Scientist: The starting design is a minibinder against nicotinamide-nucleotide amidase.

Target: MPTKSVVKLSHYLRDHDLSIAFAESATTGRLIYEFTSVPDCGKTVRGSIVCYDPSVKESLLGVPKKVLEDCTPESAEVTRYLAESLKKLIPADIIVAVTGLASPGGSETPEKPVGTMFVEGFIHDEPFGRRMYFEGEPDDIIKQTIEQVAVLLLEKIA

Starting design: GLPELFKELRKDVREIAELMKEQGVPYSPFNAFEENFDDEDGHRRVFYFEGFPFSIVLFIDDDDDDDDDEEEEQLRKMIKQMKKNAEENRRRR

Predicted complex (target, then binder):
Amino acid sequence: MPTKSVVKLSHYLRDHDLSIAFAESATTGRLIYEFTSVPDCGKTVRGSIVCYDPSVKESLLGVPKKVLEDCTPESAEVTRYLAESLKKLIPADIIVAVTGLASPGGSETPEKPVGTMFVEGFIHDEPFGRRMYFEGEPDDIIKQTIEQVAVLLLEKIA
Amino acid sequence: GLPELFKELRKDVREIAELMKEQGVPYSPFNAFEENFDDEDGHRRVFYFEGFPFSIVLFIDDDDDDDDDEEEEQLRKMIKQMKKNAEENRRRR
């Protein structure tokens, strides 16, 4: 079942004829899945691109190699590049990109631990972004990320 | 129309995946399919390109107005750009 805030946001988007598209990394396609699972709100979703490997960010979405090396694949900077690329590839009223560390084995440091998530995007061409931190197992981190993405968007558009 | 568009996009996504495979990125075969996605406001098609190292999902309005041609061309341009990105990153060694 989609989270409470995803349902609320989806109803808002539907009622206002607004569209949304996603570039996902750490959320592994679960973000678009939650939005498409809200009854009678399917027209709001334009699509998603899911990156299962950091190389997709460069090869498919055009993130410069130097940015990936300097900032790491899980960073606000890379997430913003993903949002910018997605905006050109799948235009929508709302563009959301997510990277982060739902499990060990990535670019974690003491200052960027597992549980760190980056959200970047656009609402009618206005940029937004937020760094977030969640505790729990990978599934818990992803679920909280999805809920808080919806909360963030509701704060900015409703 | 949409059946021809799906076939064109499927071919291009497979080519992109092959380019990444040549670059040494882990790869598994893509599953490509389409389905209807109906809601109260209309009839929509969904194209899925599911695989590793990426997946793409596209929702397309399937109605009889003039916007259909523009949306189809936009999707072709999207995939062409992704293919161009993959070509530029295929560089050797």
């Amino acid at each position: 079942m989609p989270t409470k805030s995803v349902v609320k946001l989806s109803h808002y988007l539907r009622d206002h004829d607004l569209s949304i598209a996603f570039a996902e990394s750490a959320t592994t396609g679960r973000l678009i899945y939650e939005f498409t699972s809200v009854p009678d709100c399917g027209k709001t979703v334009r699509g998603s691109i899911v990156c299962y490997d950091p190389s997709v960010k460069e090869s498919l979405l055009g993130v410069p190699k130097k940015v990936l090396e300097d900032c790491t694949p899980e960073s606000a900077e890379v997430t913003r590049y993903l949002a910018e690329s997605l905006k050109k590839l799948i235009p929508a009223d709302i563009i959301v990109a997510v990277t982060g560390l739902a499990s060990p084995g990535g670019s974690e440091t003491p200052e960027k631990p597992v549980g760190t998530m980056f959200v970047e995007g656009f609402i009618h061409d206005e940029p937004f972004g937020r760094r977030m931190y969640f505790e729990g197992e990978p599934d818990d981190i992803i679920k909280q990320t999805i809920e808080q993405v919806a909360v963030l968007l509701l704060e900015k558009i409703a | 129309g949409l059946p021809e568009l799906f076939k064109e996009l499927r071919k291009d996504v497979r080519e992109i995946a092959e380019l990444m495979k040549e670059q040494g990125v882990p790869y598994s075969p893509f599953n490509a399919f389409e389905e209807n996605f109906d809601d109260e406001d209309g009839h929509r098609r969904v194209f899925y390109f599911e695989g590793f190292p990426f997946s793409i999902v596209l929702f397309i309005d399937d109605d009889d107005d003039d916007d259909d041609d523009e949306e189809e061309e936009q999707l072709r341009k999207m995939i062409k750009q992704m293919k161009k990105n993959a070509e530029e990153n295929r560089r050797r060694r």

How does it sit?

Colleague: A model predicts every structure and outcome here; no binding is measured. The binder's third strand pairs with the target's backbone at R46, S48 and V50. Its two helices cover the target's L60 and L89, while its R44 hydrogen-bonds to the target loop around G42.

Scientist: What about Q to D at position 74 and N to R at 85, in the second helix?

Colleague: The candidate ranks about the same, so the start remains the working design. D74 loses glutamine's packing on target P91. R85 keeps the hydrogen bond to target L60's backbone and adds packing nearby, without net benefit.

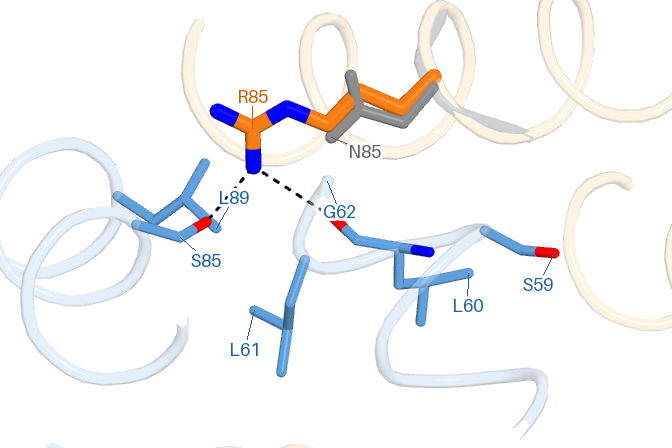
N to R at 85 near target S59, L60 and G62, with the old side chain gray, the new orange and target residues blue. In every panel, a dashed line is a polar contact in that particular model; the description keeps to bonds found in a majority of the models.

Scientist: And F to L at 54, V to A at 57, and A to K at 86?

Colleague: The calculation disfavors them. On the third strand, L54 no longer reaches target L60, and A57 keeps its backbone pairing but loses target I32. Helical K86 drops a backbone bond to target S59. Thinner hydrophobic packing may contribute.

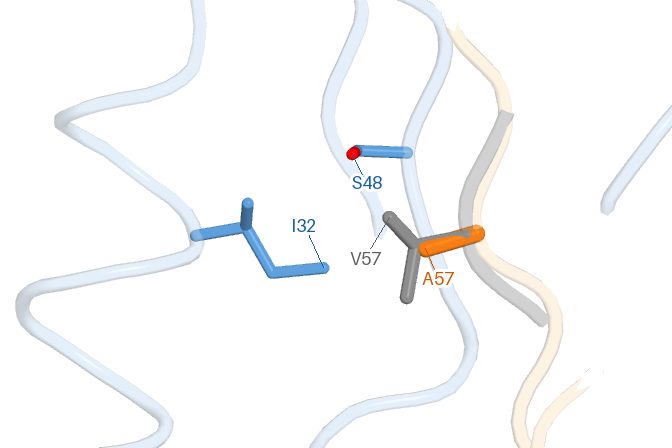
V to A at 57, with target I32 and S48.

Scientist: Suppose E becomes R at 40, and M becomes I at 78.

Colleague: That is a predicted gain, giving a new working design. Loop residue R40 packs on target D40, where glutamate faced a like charge, although it now approaches target R14. Helical I78 keeps target I90 but releases L89. Relieved acidic repulsion is plausible, but neither substitution is tested alone.

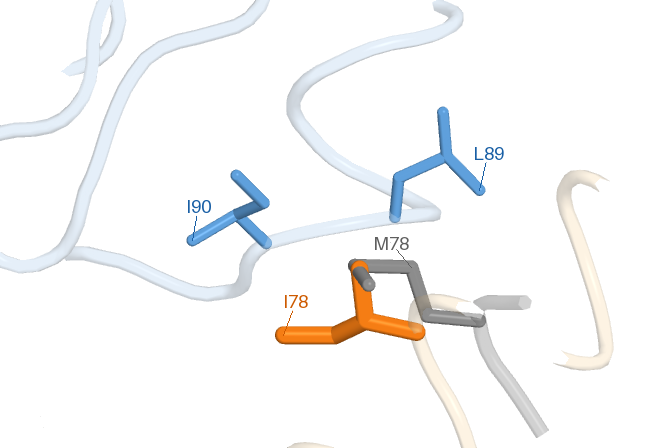
M to I at 78, with target L89 and I90.

Scientist: How about G to V at 51, I to Y at 56, and D to W at 61?

Colleague: The modelled interface deteriorates sharply, with no reliable placement. Loop residue G51 and strand residue I56 only graze the target, so larger replacements may not fit. Tryptophan also cannot make D61's salt bridge to target K43.

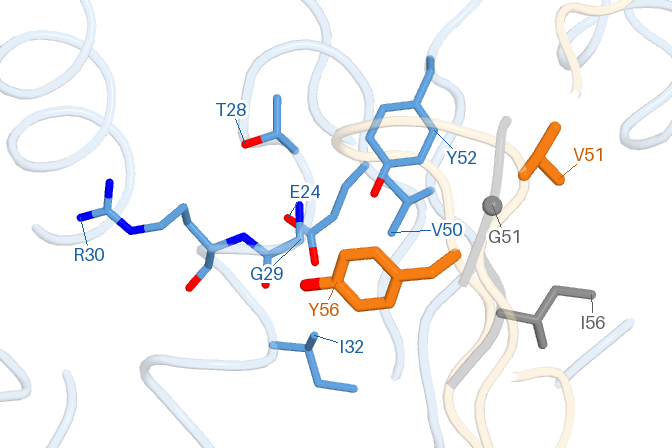
I to Y at 56 and G to V at 51, laid onto the earlier pose near target I32, V50 and Y52.

Scientist: What does F to E at 59 do, with A to T at 86?

Colleague: It brings a large predicted loss. E59 retains strand pairing with target R46 but loses the ring's packing on T36, while T86 loses the backbone bond to target S59. A carboxylate probably suits this partly nonpolar patch poorly.

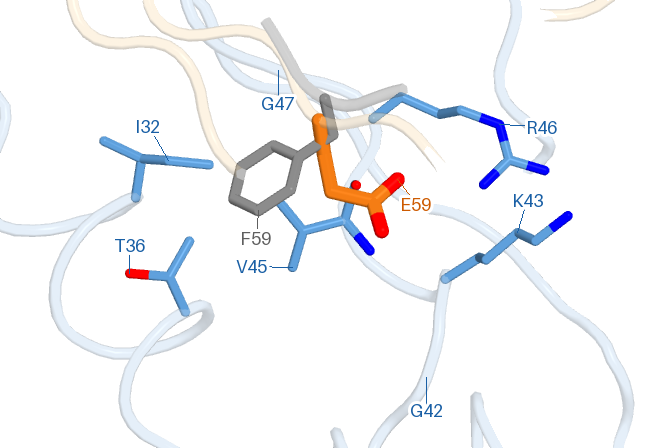
F to E at 59, with target T36, V45 and R46.

Scientist: Take F to G at 54, L to F at 58, and Q to R at 81.

Colleague: This ranks far worse, and its pose is uncertain. Glycine removes the ring covering target V56 and L60 and may loosen the strand. In the working design, L58 makes little contact and Q81 rests on target L89; their replacements' roles are unclear.

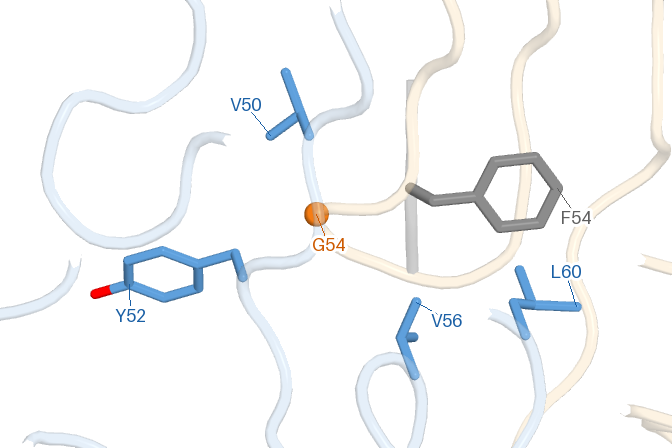
F to G at 54, with target V56 and L60.

Scientist: And Q to H at 74, with I back to M at 78?

Colleague: They are expected to reduce affinity. On the second helix, H74 packs on target P91 and bonds to L89's backbone, while M78 regains target L89. These added contacts don't explain the decline.

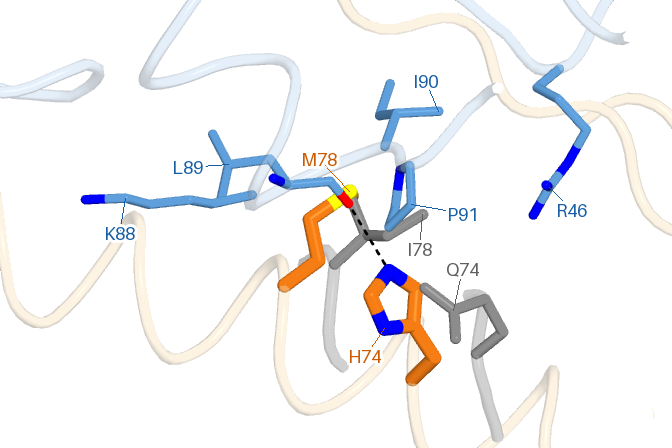
Q to H at 74 and I to M at 78, with target L89, I90 and P91.

Scientist: What happens with D to Y at 41, R to F at 44, and D to A at 61?

Colleague: The calculation strongly disfavors them and finds no dependable pose. Phenylalanine cannot reproduce R44's side-chain hydrogen bonds to the backbone of target G42 and V45, and alanine forfeits the salt bridge to target K43. Loop residue D41 has little contact to lose.

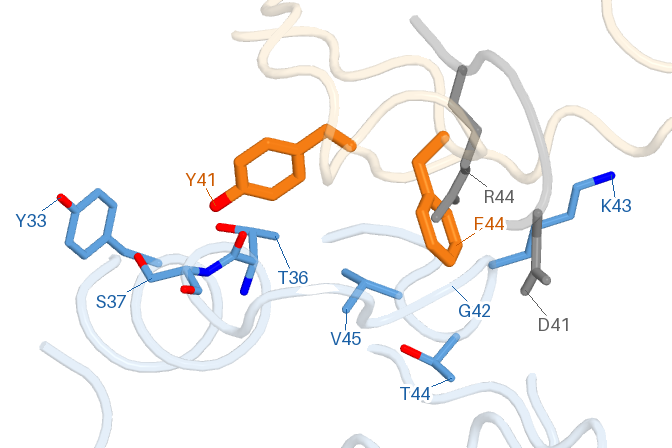
R to F at 44 and D to Y at 41, laid onto the earlier pose near target G42, K43 and V45.

Scientist: Consider F to A at 37, D to N at 41, and N to V at 89.

Colleague: The predicted loss is large. On the first strand, A37 loses packing on target T36 and C41. Helical V89 keeps its packing but cannot hydrogen-bond to target S59. N41 newly rests against target D40 and G42, apparently without compensating.

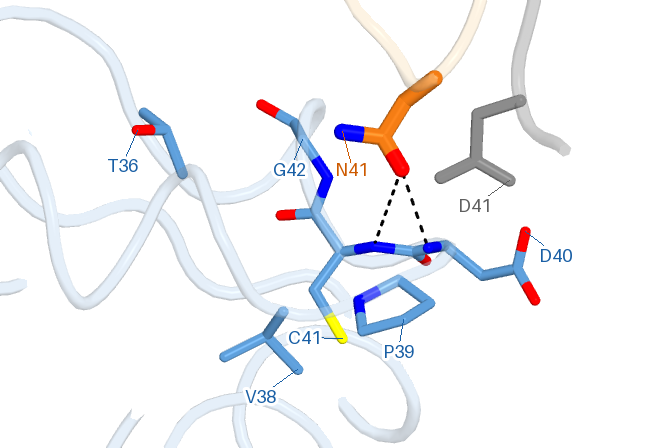
D to N at 41 near target D40 and G42, with the old binder laid onto the new pose.

Scientist: What about M to E at 20, and G to Y at 51?

Colleague: The candidate ranks much worse and cannot be placed confidently. From the first helix, M20 covers target S55, V56, S59 and L60, where burying a charge would probably be costly. Alternatively, the loop may need glycine's flexibility at 51.

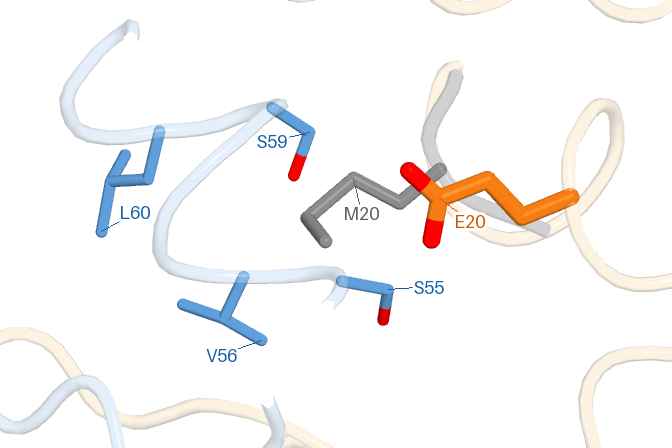
M to E at 20, with target S55, V56, S59 and L60.

Scientist: And F to N at 59, with Q to K at 81?

Colleague: The modelled interface deteriorates greatly. N59 trades packing on target T36, V45 and R46 for hydrogen bonds to the backbone of G42 and V45. K81 only brushes target L89. Polar contacts seem a poor exchange for the ring.

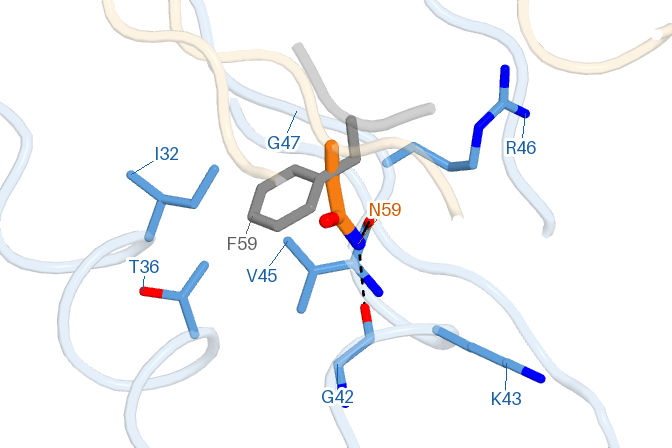
F to N at 59, with target T36, G42, V45 and R46.

Scientist: How do R to K at 44 and F to M at 54 fare?

Colleague: They are expected to reduce affinity substantially. K44 stays positive but loses the bonds to target G42 and V45, suggesting that arginine's multiple donors matter. M54 still covers target V56 and L60, though it may fit less well than a ring.

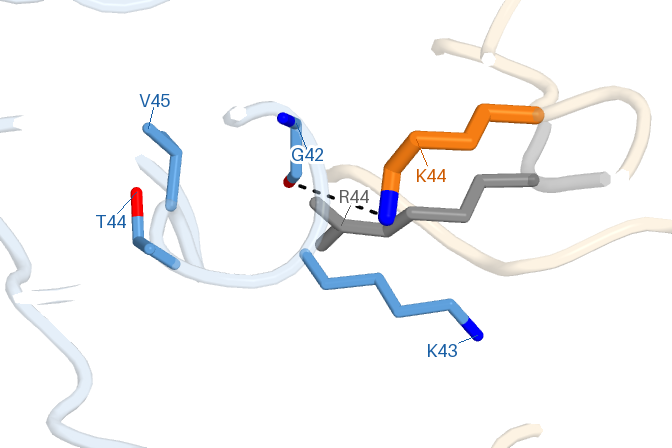
R to K at 44, with target G42, K43 and V45.

Scientist: What if F becomes Y at 37, and R becomes M at 44?

Colleague: That ranks far worse, and the binder shifts. Y37 has no stable target contact. M44 rests on target T36 instead of bonding to the loop, consistent with arginine acting as an anchor.

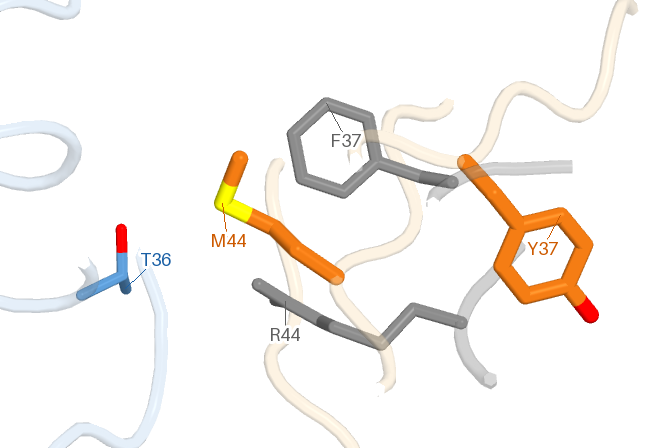
R to M at 44 and F to Y at 37 near target T36, with the old binder laid onto the new pose.

Scientist: And F to V at 54, with L to T at 58?

Colleague: The pair is heavily disfavored by the calculation. V54 keeps target L60 but swaps V56 for C51, and T58 only skims target R46. Both residues suit strands, so the loss of nonpolar bulk is a likelier cause.

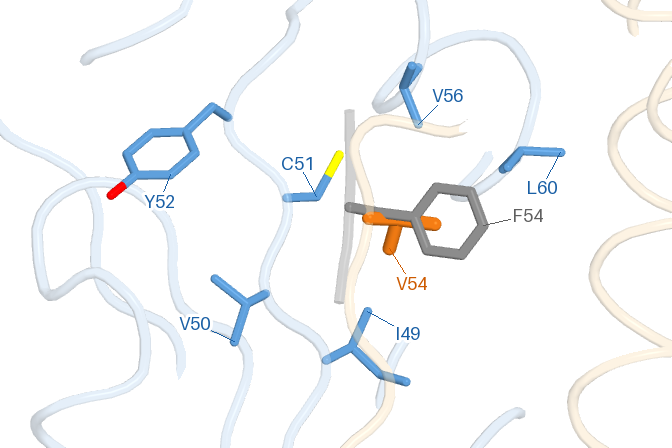
F to V at 54, with target C51, V56 and L60.

Scientist: Try V to I at 57, Q to D at 74, and M to L at 82.

Colleague: The modelled interface improves, and this becomes the working design. I57 keeps its pairing with target S48 and offers I32 a larger side chain. Helical L82 adds target L60 to I49 and L89, while D74 hardly makes contact. Snugger hydrophobic packing may explain it, though the credit can't be divided.

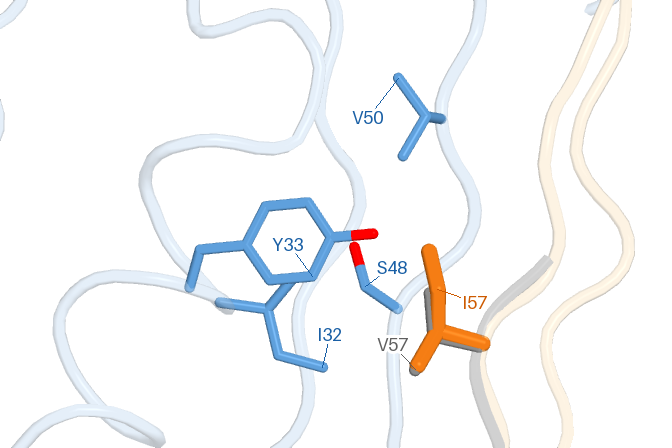
V to I at 57, with target I32 and S48.

Scientist: What about R to D at 40, with F to N at 59?

Colleague: The result is a predicted loss. The binder's D40 bonds through its backbone to the target's D40, but brings like charges together. N59 again exchanges packing for hydrogen bonds. Either could be responsible.

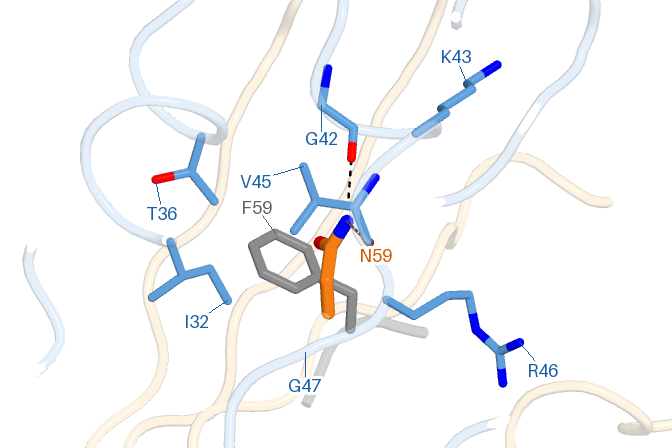
F to N at 59, with target T36, G42, V45 and R46.

Scientist: Which design ranks best overall?

Colleague: The one carrying R40, I57, D74, I78 and L82. It ranks far better than the start, with a confidently predicted interface.

Final design: GLPELFKELRKDVREIAELMKEQGVPYSPFNAFEENFDDRDGHRRVFYFEGFPFSIILFIDDDDDDDDDEEEEDLRKIIKQLKKNAEENRRRR

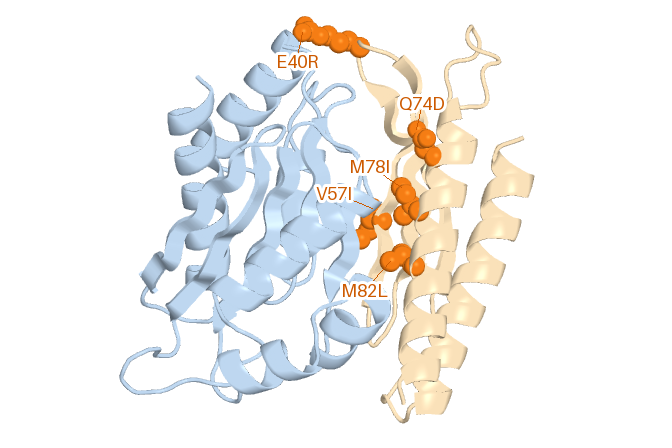
The final complex, with the target pale blue, the binder pale orange and substituted side chains as orange spheres.

Scientist: So what does this target want?

Colleague: The predictions favor a paired strand with F54 over target V56 and L60, I57 against target I32, and F59 on target T36 and V45. Around it they favor nonpolar binder residues: M20, F37, I78 and L82. The target's loop from D40 to K43 appears to suit the binder's R44 for backbone bonds, D61 for a salt bridge, and R40 over an acid.

Candidates fare worse when they replace those phenylalanines or R44, put a charge at 20, or enlarge G51. Substitutions always come in groups here, so each positional preference remains an inference.